Mutations in a nanobody designed against a RepA-like replication initiator

The target is a RepA-like replication initiator from Caudoviricetes.

Target sequence: MRTFGKIKLSAQRDTDWRQLSHTAQWLYWVLIGSEKLTACGAMDYKPKHLAALSPTMTVDGVEGAIDELREHHFVVLDDETDELLLRSFVRNDDVVLNRNMMVAVVKAGRKLASLRLIGVLAFELLRLRGEFPQAGIWEHPEMIDMLRRATPVDVRQSELQSDDGGALVSVGAWSNDTENPY

Starting nanobody, numbered sequentially along the chain: QVQLQESGGGLVQAGGSLRLSCAASGHIDRIKIMGWFRQAPGKEREFVGAIRKYRGSTSYADSVKDRFTISRDNAKNTVYLEMNNLKPEDTAVYYCAAAQRSSSDYPDPSVYDYWGQGTQVTVSS

Modelled complex:
């Protein structure tokens, strides 16, 4: 069970992070520190519970903040299943070279009800495979099965397409969350 | 560019009802929040309520809560403000506004990028 969350010092230099309101920044840290996060960085989205964590926070405030986080791709929220995924969680927690932790990531990912969140997780795992091909997890049967069956979703490309009548998944040039193409 | 056009304003007696419409056109695919504001003579522009793109959730100013309802017809790209139990203090020019980004600061007019020209609502006693 998680007893703490890690905050990357580089977060304050991230241009997308600096576009967030202080309420959205607060909500992100609340999510990172949540005991309810699974090993893949997913949890149920329960705005009443989140608002209750501060006496001045309201459900309306949480709804506005989560929408900021999803627009900047810090969070992916499936409105059909009410599940959320911290998109870069598996990359930012330094787990890829720990096989046992990556097995927990795969097992948590396979339990998601949302096919979209599984697709987002799969896309991030494929990026990690390209960066760390030597990690033992890529030979694990459950990882192989998950990546074979999932339809990877690049949320940055999906946003460009879905507002014009459909989602497009791009597998072209990849960017990770530590690069700022500005 | 996004163009917003309000309609449905007019004169109504206290206790009456009125429905405003805001039709959005142009590059509307990136609108994340549609808001209603009002401004009475000699007063500052005041938040009335908003509806979010995601989940269709709505928020209202305390002064109109339980009397006003915002709804959306996505097929017509139109947002409605249903005003019930109108009071003389509801007399104002009502503005429709649109934001291209979501924000927890949605009651602040500075969040909104596009504004309609306004429609007059007058509530007589």
């Amino acid at each position: 069970m998680r007893t703490f969350g890690k905050i990357k010092l580089s977060a304050q230099r991230d241009t997308d992070w600096r576009q967030l309101s202080h309420t959205a920044q607060w909500l992100y840290w609340v999510l990172i520190g949540s005991e309810k996060l699974t090993a893949c960085g997913a949890m149920d989205y329960k705005p009443k519970h989140l608002a209750a964590l501060s006496p001045t926070m309201t459900v309306d405030g949480v709804e506005g903040a989560i929408d900021e986080l999803r627009e900047h791709h810090f969070v992916v929220l499936d409105d059909e299943t009410d599940e959320l995924l911290l998109r870069s969680f598996v990359r930012n927690d330094d787990v890829v070279l720990n096989r046992n932790m990556m097995v927990a990531v795969v097992k948590a990912g396979r339990k998601l009800a949302s096919l979209r969140l599984i697709g987002v997780l799969a896309f991030e795992l494929l990026r990690l495979r390209g960066e760390f091909p030597q990690a033992g997890i890529w030979e694990h049967p459950e990882m192989i099965d998950m990546l074979r069956r999932a339809t990877p979703v690049d949320v940055r490309q999906s946003e460009l397409q879905s507002d014009d009548g459909g989602a497009l998944v791009s597998v072209g040039a990849w960017s990770n969350d530590t690069e700022n193409p500005y | 560019q996004v163009q917003l056009q309000e309609s449905g304003g007019g004169l109504v007696q206290a206790g009456g009802s009125l429905r405003l419409s805001c039709a959005a056109s142009g590059h509307i695919d990136r609108i994340k929040i549609m808001g209603w504001f009002r401004q009475a003579p000699g007063k500052e522009r005041e938040f009335v309520g908003a509806i979010r793109k995601y989940r269709g959730s709505t928020s209202y100013a305390d002064s109109v809560k339980d009397r006003f309802t915002i709804s959306r017809d996505n097929a017509k790209n139109t947002v409605y403000l249903e005003m019930n139990n109108l009071k003389p203090e509801d007399t104002a020019v009502y503005y429709c506004a649109a934001a291209q980004r979501s924000s927890s600061d949605y009651p602040d007019p500075s969040v909104y990028d596009y504004w309609g020209q306004g429609t007059q609502v007058t509530v007589s006693s």

Every structure and outcome here comes from computed predictions, and none from measurement.

Against the target, the p.Arg52Leu/p.Tyr54Asn variant is predicted to perform on par with the starting design, which remains the reference, the best design so far. In the binder's CDR2, Leu52 lies against target Glu63 as arginine did. Asn54 keeps the tyrosine's contacts with target Asp67 and Arg70, gives up Glu71 and adds a hydrogen bond to Asp67. Gains and losses may roughly cancel.

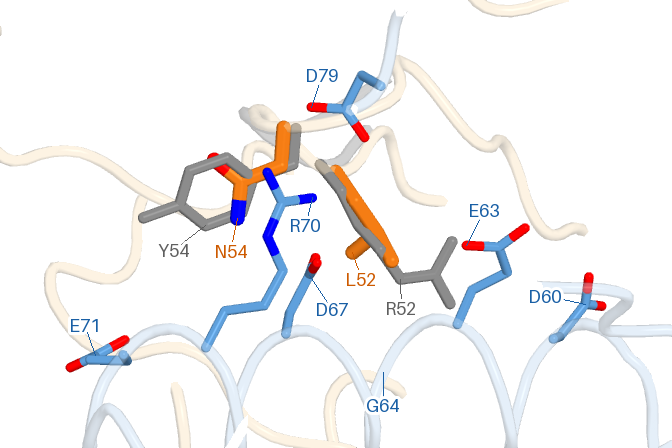
Binder p.Arg52Leu/p.Tyr54Asn near target Glu63, Asp67, Arg70 and Glu71, with old side chains gray, new ones orange and target residues blue. Here and below, any dashes link polar atoms that lie close in one sampled model; the text follows the consensus of the predictions, so the two can differ.

Here p.Arg30Lys/p.Arg55Val is examined, and predicted binding is greatly diminished. Binder Arg30 in CDR1 only grazes target Leu160 and Asp163, whereas Arg55 in CDR2 rests on target Tyr45 and forms salt bridges with Asp79 and Asp82. The variant cannot be placed reliably on the target. A short, neutral valine cannot replace those bridges, which makes it the likelier cause, though neither mutation is tested alone.

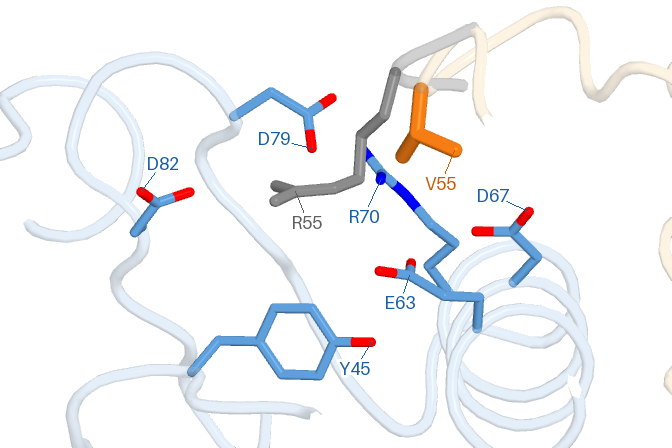
Binder p.Arg55Val, overlaid on the reference pose, with target Tyr45, Asp79 and Asp82.

For p.Ser104Lys, the prediction is much weaker binding than the reference. Binder Ser104 in CDR3 sits against target Thr23 and Gly64 and hydrogen bonds to Ser21 and Glu68, with its backbone also bonding to Glu68. With lysine, no dependable binding mode emerges. A positive charge might seem suited to the nearby glutamate, but the site probably lacks room for so long a side chain.

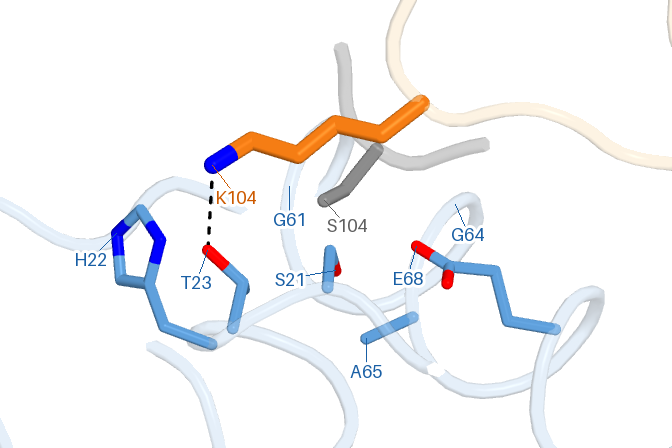
Binder p.Ser104Lys with target Ser21, Thr23, Gly64 and Glu68.

With p.Lys32Arg/p.Thr58Leu, the binder is expected to perform like the reference. In CDR1, Arg32 keeps the lysine's contact with target Glu71 and adds a salt bridge to it as the pose shifts. In CDR2, Leu58 only brushes target Asp60, as threonine did. The added bridge brings no net benefit in this pairing, and neither mutation is kept.

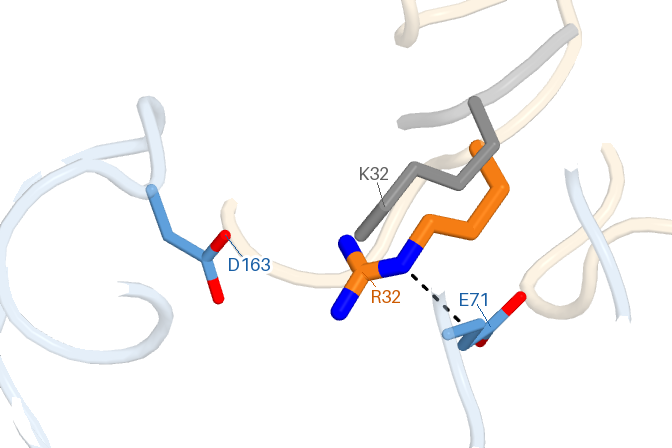
Binder p.Lys32Arg with target Glu71 and Asp163.

The p.Tyr54Met/p.Ser102Tyr variant is modelled as a far worse binder than the reference. Binder Tyr54 lies across the target helix bearing Asp67, Arg70 and Glu71, while Ser102 in CDR3 nestles against Asp67 and Glu68 and hydrogen bonds to Glu71 through both side chain and backbone. The variant has no trustworthy pose. A bulky ring at 102 may crowd this close approach, although losing the ring at 54 could also contribute.

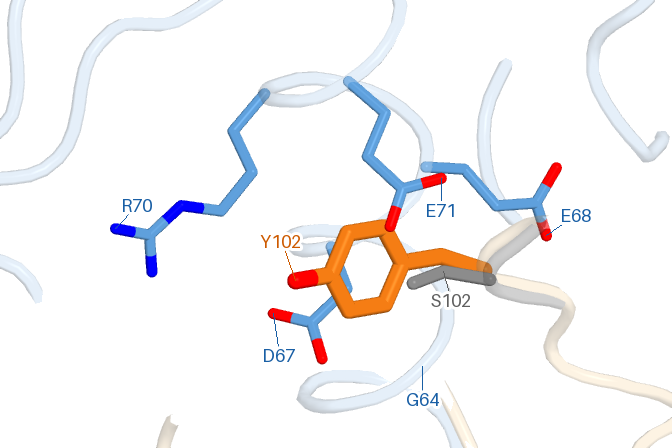
Binder p.Ser102Tyr, overlaid on the reference pose, with target Asp67, Glu68 and Glu71.

Against the target, p.Arg55Leu/p.Arg101Lys is predicted to perform far worse than the reference, and its placement is uncertain. Binder Arg101 in CDR3 has only a glancing contact with target Glu71, and lysine preserves its charge. Leucine at 55 removes the charge that pairs with target Asp79 and Asp82. Together with the valine result, this suggests that the acidic patch needs the arginine, though both variants carry a second mutation.

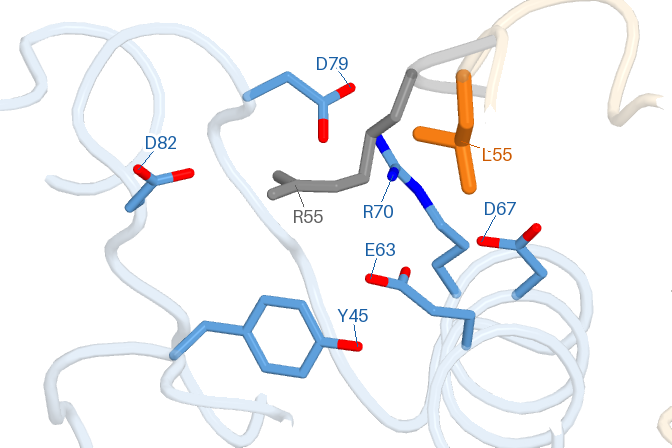
Binder p.Arg55Leu, overlaid on the reference pose, with target Tyr45, Asp79 and Asp82.

Here p.Ser59Arg/p.Ser104Arg is examined, and computed binding falls sharply, leaving no credible complex. In the reference, binder Ser59 in CDR2 hydrogen bonds to target Asp60, and Ser104 fits closely against target Thr23 and Gly64. Arginine at 104 probably meets the same shortage of space as lysine. That could account for the whole loss, so the effect of Arg59 remains unknown.

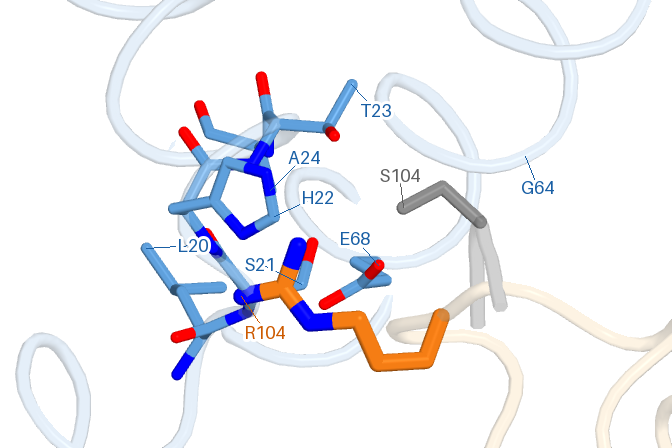
Binder p.Ser104Arg, overlaid on the reference pose, with target Ser21, Thr23, Gly64 and Glu68.

For p.Tyr106Phe, the prediction is improved binding, and this variant becomes the reference. Binder residue 106 in CDR3 leans on target Asp60 with either ring, but the pose shifts when the hydroxyl goes. In the new pose, binder Lys32 forms a salt bridge with target Glu71, and Ser104 also meets target Gly61 and Ala65. The benefit may come from this reseating, since the ring's own contact does not explain it.

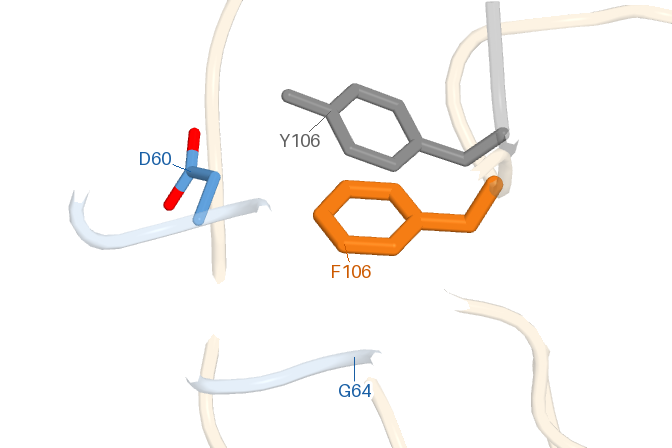
Binder p.Tyr106Phe with target Asp60 and Gly64.

With p.Lys32Thr, the binder is expected to underperform the reference. Binder Lys32 lies against target Glu71 and pairs with its charge, whereas the shorter, neutral threonine scarcely reaches it, and the pose moves. Because this mutation comes alone, it offers good evidence that a long, positive side chain is useful here.

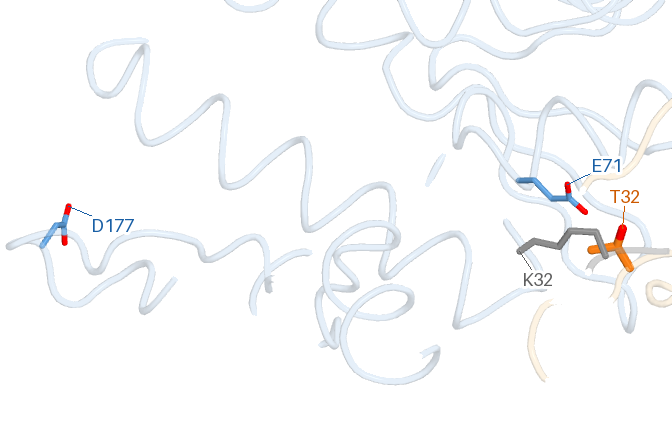
Binder p.Lys32Thr with target Glu71 and Asp177.

The p.Ser102Asn/p.Phe106Leu variant is modelled as a much poorer binder than the reference, with no well-defined pose. Asparagine is polar but larger than binder Ser102, and may not reproduce its hydrogen bonds to target Glu71. Leucine at 106 removes the flat ring that rests on target Asp60. This variant by itself cannot separate the two effects.

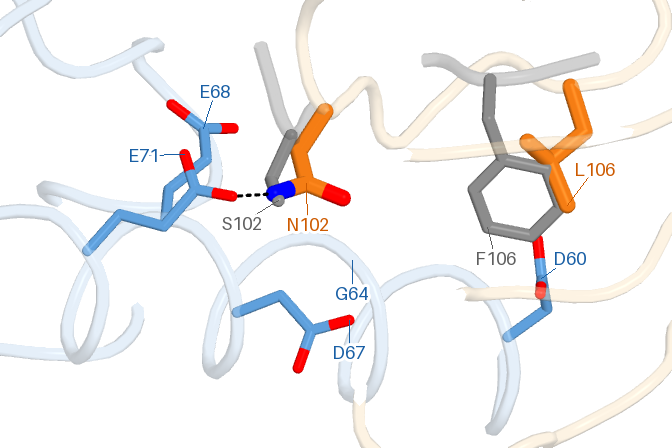
Binder p.Ser102Asn/p.Phe106Leu with target Asp60, Asp67, Glu68 and Glu71.

Against the target, p.Met34Asp/p.Tyr54Ser is predicted to perform far worse than the reference and finds no convincing placement. Serine is probably too short to cover target Asp67 and Arg70 as binder Tyr54 does. Binder Met34 in CDR1 makes no lasting target contact, but this position usually points into the nanobody core, where a charged aspartate could disturb the fold. Either change may be responsible.

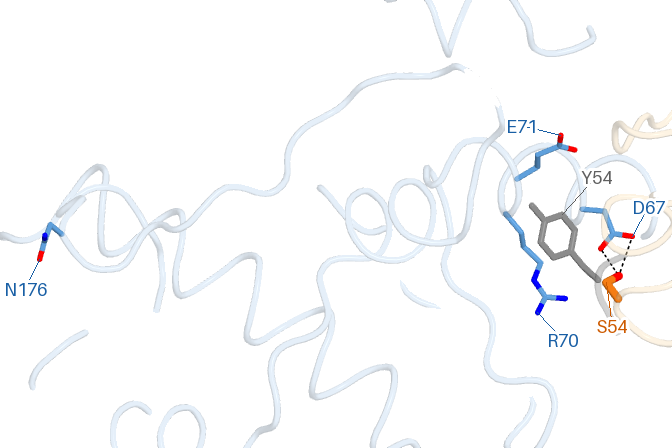
Binder p.Tyr54Ser with target Asp67, Arg70 and Glu71.

Here p.Lys32Phe/p.Phe106Tyr is examined, and predicted binding is severely diminished, with the pose unresolved. Phenylalanine at binder position 32 cannot form the lysine's salt bridge to target Glu71, and tyrosine at 106 undoes the earlier gain. The starting design has a defined pose with Tyr106, so the bulky, uncharged Phe32 probably adds a penalty of its own.

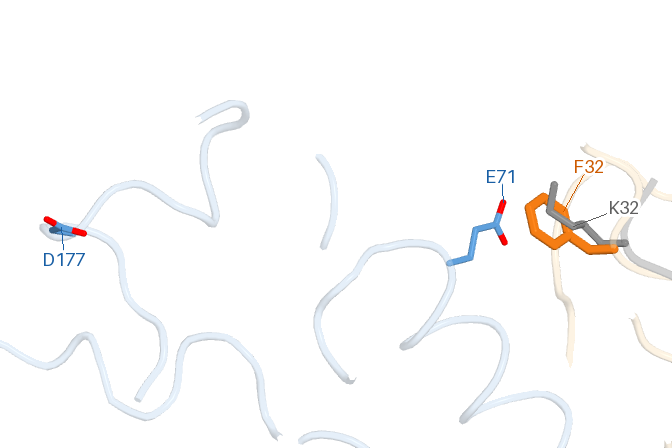
Binder p.Lys32Phe with target Glu71 and Asp177.

For p.Phe106Leu alone, predicted binding is essentially unchanged, and the reference keeps Phe106. Leucine only skims target Asp60, but in the shifted pose binder Arg52 gains a salt bridge to Asp60 and Tyr54 a hydrogen bond to target Glu71. These may offset looser packing at target Asp60, Ala65 and Asp79. The result points to Asn102, alone or in combination, as the problem in p.Ser102Asn/p.Phe106Leu.

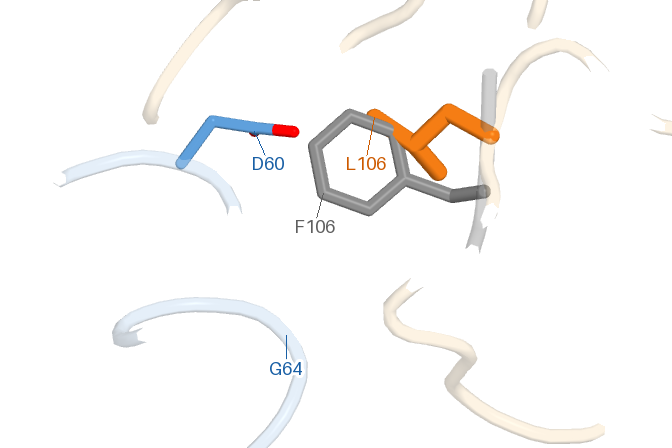
Binder p.Phe106Leu with target Asp60 and Gly64.

With p.Ile31Leu/p.Gln100Lys, the binder is expected to perform like the reference, which is retained. Neither position 31 in CDR1 nor position 100 in CDR3 touches the target consistently, before or after. The pose shifts, and binder Ser102 loses its packing against target Glu68 at no evident cost. Added positive charge appears to offer little when it has no partner.

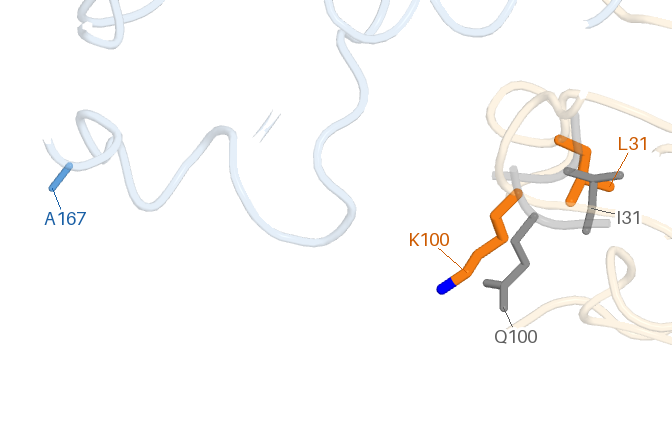
Binder p.Ile31Leu/p.Gln100Lys with target Ala167.

The p.Ser104Ala/p.Pro107Tyr variant is modelled as a better binder than the reference and replaces it. Binder Ala104 gives up the serine's side-chain hydrogen bonds to target Ser21 and Glu68, but still fits against Thr23 and Ala65 and keeps the backbone bond to Glu68. Small size therefore seems to matter more than the hydroxyl. Binder residue 107 has no steady target contact in either form, though replacing proline could let CDR3 settle differently. As the pose adjusts, binder Arg52 gains a salt bridge to target Asp60, and Ser59 packs against that same aspartate. Neither mutation can be credited separately.

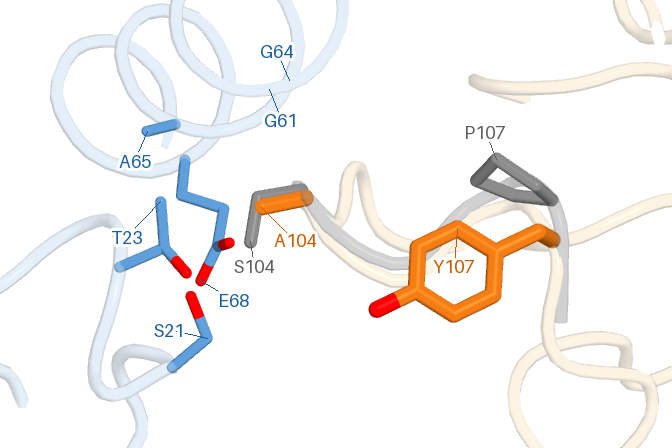
Binder p.Ser104Ala/p.Pro107Tyr with target Ser21, Thr23, Ala65 and Glu68.

Against the target, p.Lys32His/p.Ser102Lys is predicted to perform far worse than the new reference, and no reliable complex results. Histidine is shorter than binder Lys32 and mostly neutral, so it is unlikely to sustain the salt bridge to target Glu71. Lysine at 102 complements the charge of the target helix but probably cannot fit where serine meets Asp67 and Glu71. Both changes threaten the hold on the same glutamate.

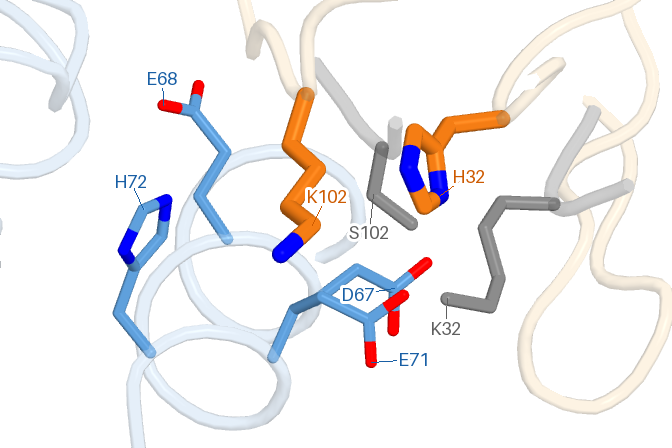
Binder p.Lys32His/p.Ser102Lys with target Asp67, Glu68, Glu71 and His72.

Here p.Ala104Asn is examined, and computed binding drops steeply. Binder Ala104 tucks its methyl group against target Thr23 and Ala65, whereas the asparagine variant cannot be positioned with confidence. Even this modest, uncharged enlargement seems too much, perhaps because it pushes the backbone away from target Glu68. Crowding would also explain the lysine and arginine results here.

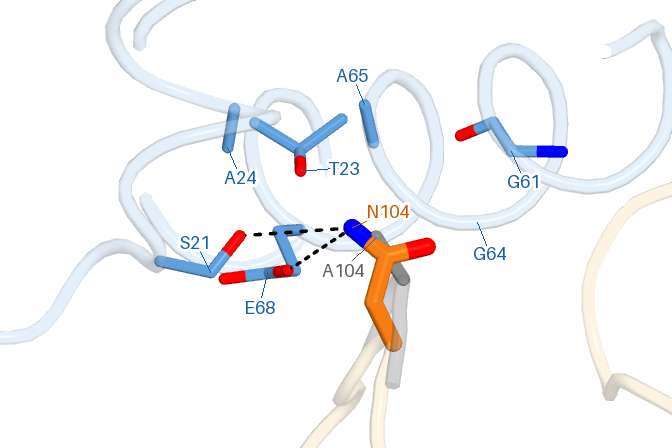
Binder p.Ala104Asn with target Thr23, Gly64, Ala65 and Glu68.

For p.Ser59Glu, the prediction is greatly weakened binding relative to the reference. Binder Ser59 hydrogen bonds to target Asp60. Glutamate still touches that residue, but loses the bond and sets one negative charge beside another. The pose shifts, and binder Arg52 gains contacts with target Glu63 and the Asp60 backbone, which apparently do not make up for the lost bond and likely repulsion.

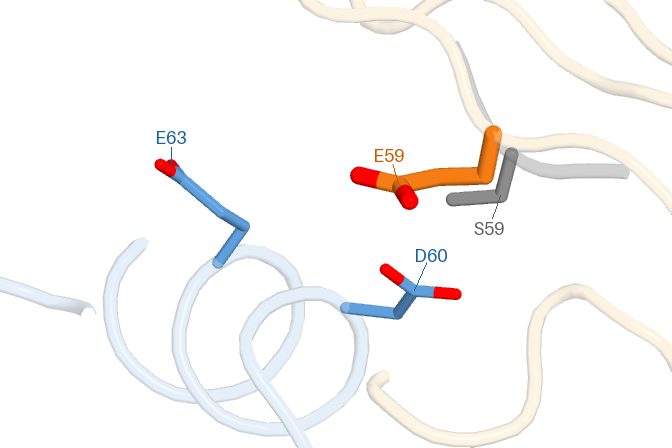
Binder p.Ser59Glu with target Asp60 and Glu63.

The best design overall carries p.Ser104Ala/p.Tyr106Phe/p.Pro107Tyr. It is predicted to bind far better than the starting nanobody, with moderate confidence in its modelled interface.

Final sequence: QVQLQESGGGLVQAGGSLRLSCAASGHIDRIKIMGWFRQAPGKEREFVGAIRKYRGSTSYADSVKDRFTISRDNAKNTVYLEMNNLKPEDTAVYYCAAAQRSSADFYDPSVYDYWGQGTQVTVSS

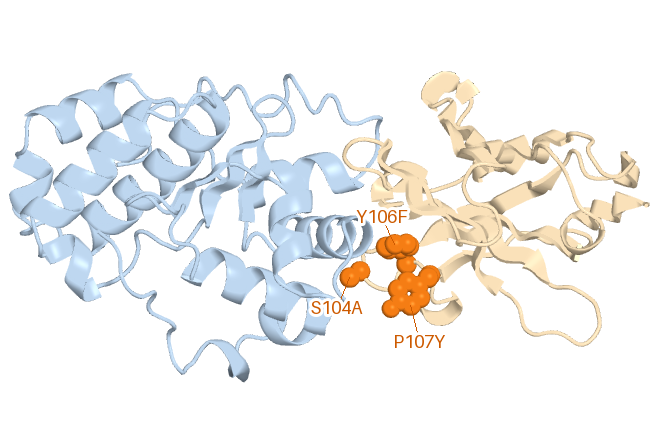
The whole final complex, with the target pale blue, the binder pale orange and the side chains that differ from the start as orange spheres.

The predictions favor a binder that meets the target's acidic helix, from Asp60 to Glu71, with well-placed positive charges and small residues where the approach is closest. Binder Lys32 pairs with target Glu71, and arginine also appears acceptable there. Binder Arg55 reaches target Asp79 and Asp82 beyond the helix. At target Asp60, the binder offers a neutral hydrogen-bonding Ser59, a hydrophobic Phe106, for which leucine serves about as well, and Arg52. Binder Tyr54 covers target Asp67, Arg70 and Glu71, although the starting design tolerates Leu52 and Asn54 together. In CDR3, the favored residues are serine at 102 and alanine or serine at 104, with Ala104 plus Tyr107 the best combination tried.

The predictions disfavor larger side chains at binder position 104, a negative charge at 59 and loss of the positive charge at 32. On the less direct evidence of paired mutations, they also argue against enlarging Ser102, replacing Arg55 with a hydrophobic residue, and combining Asp34 with Ser54. Positive charge appears useful on this acidic surface only where the side chain has both room and a partner.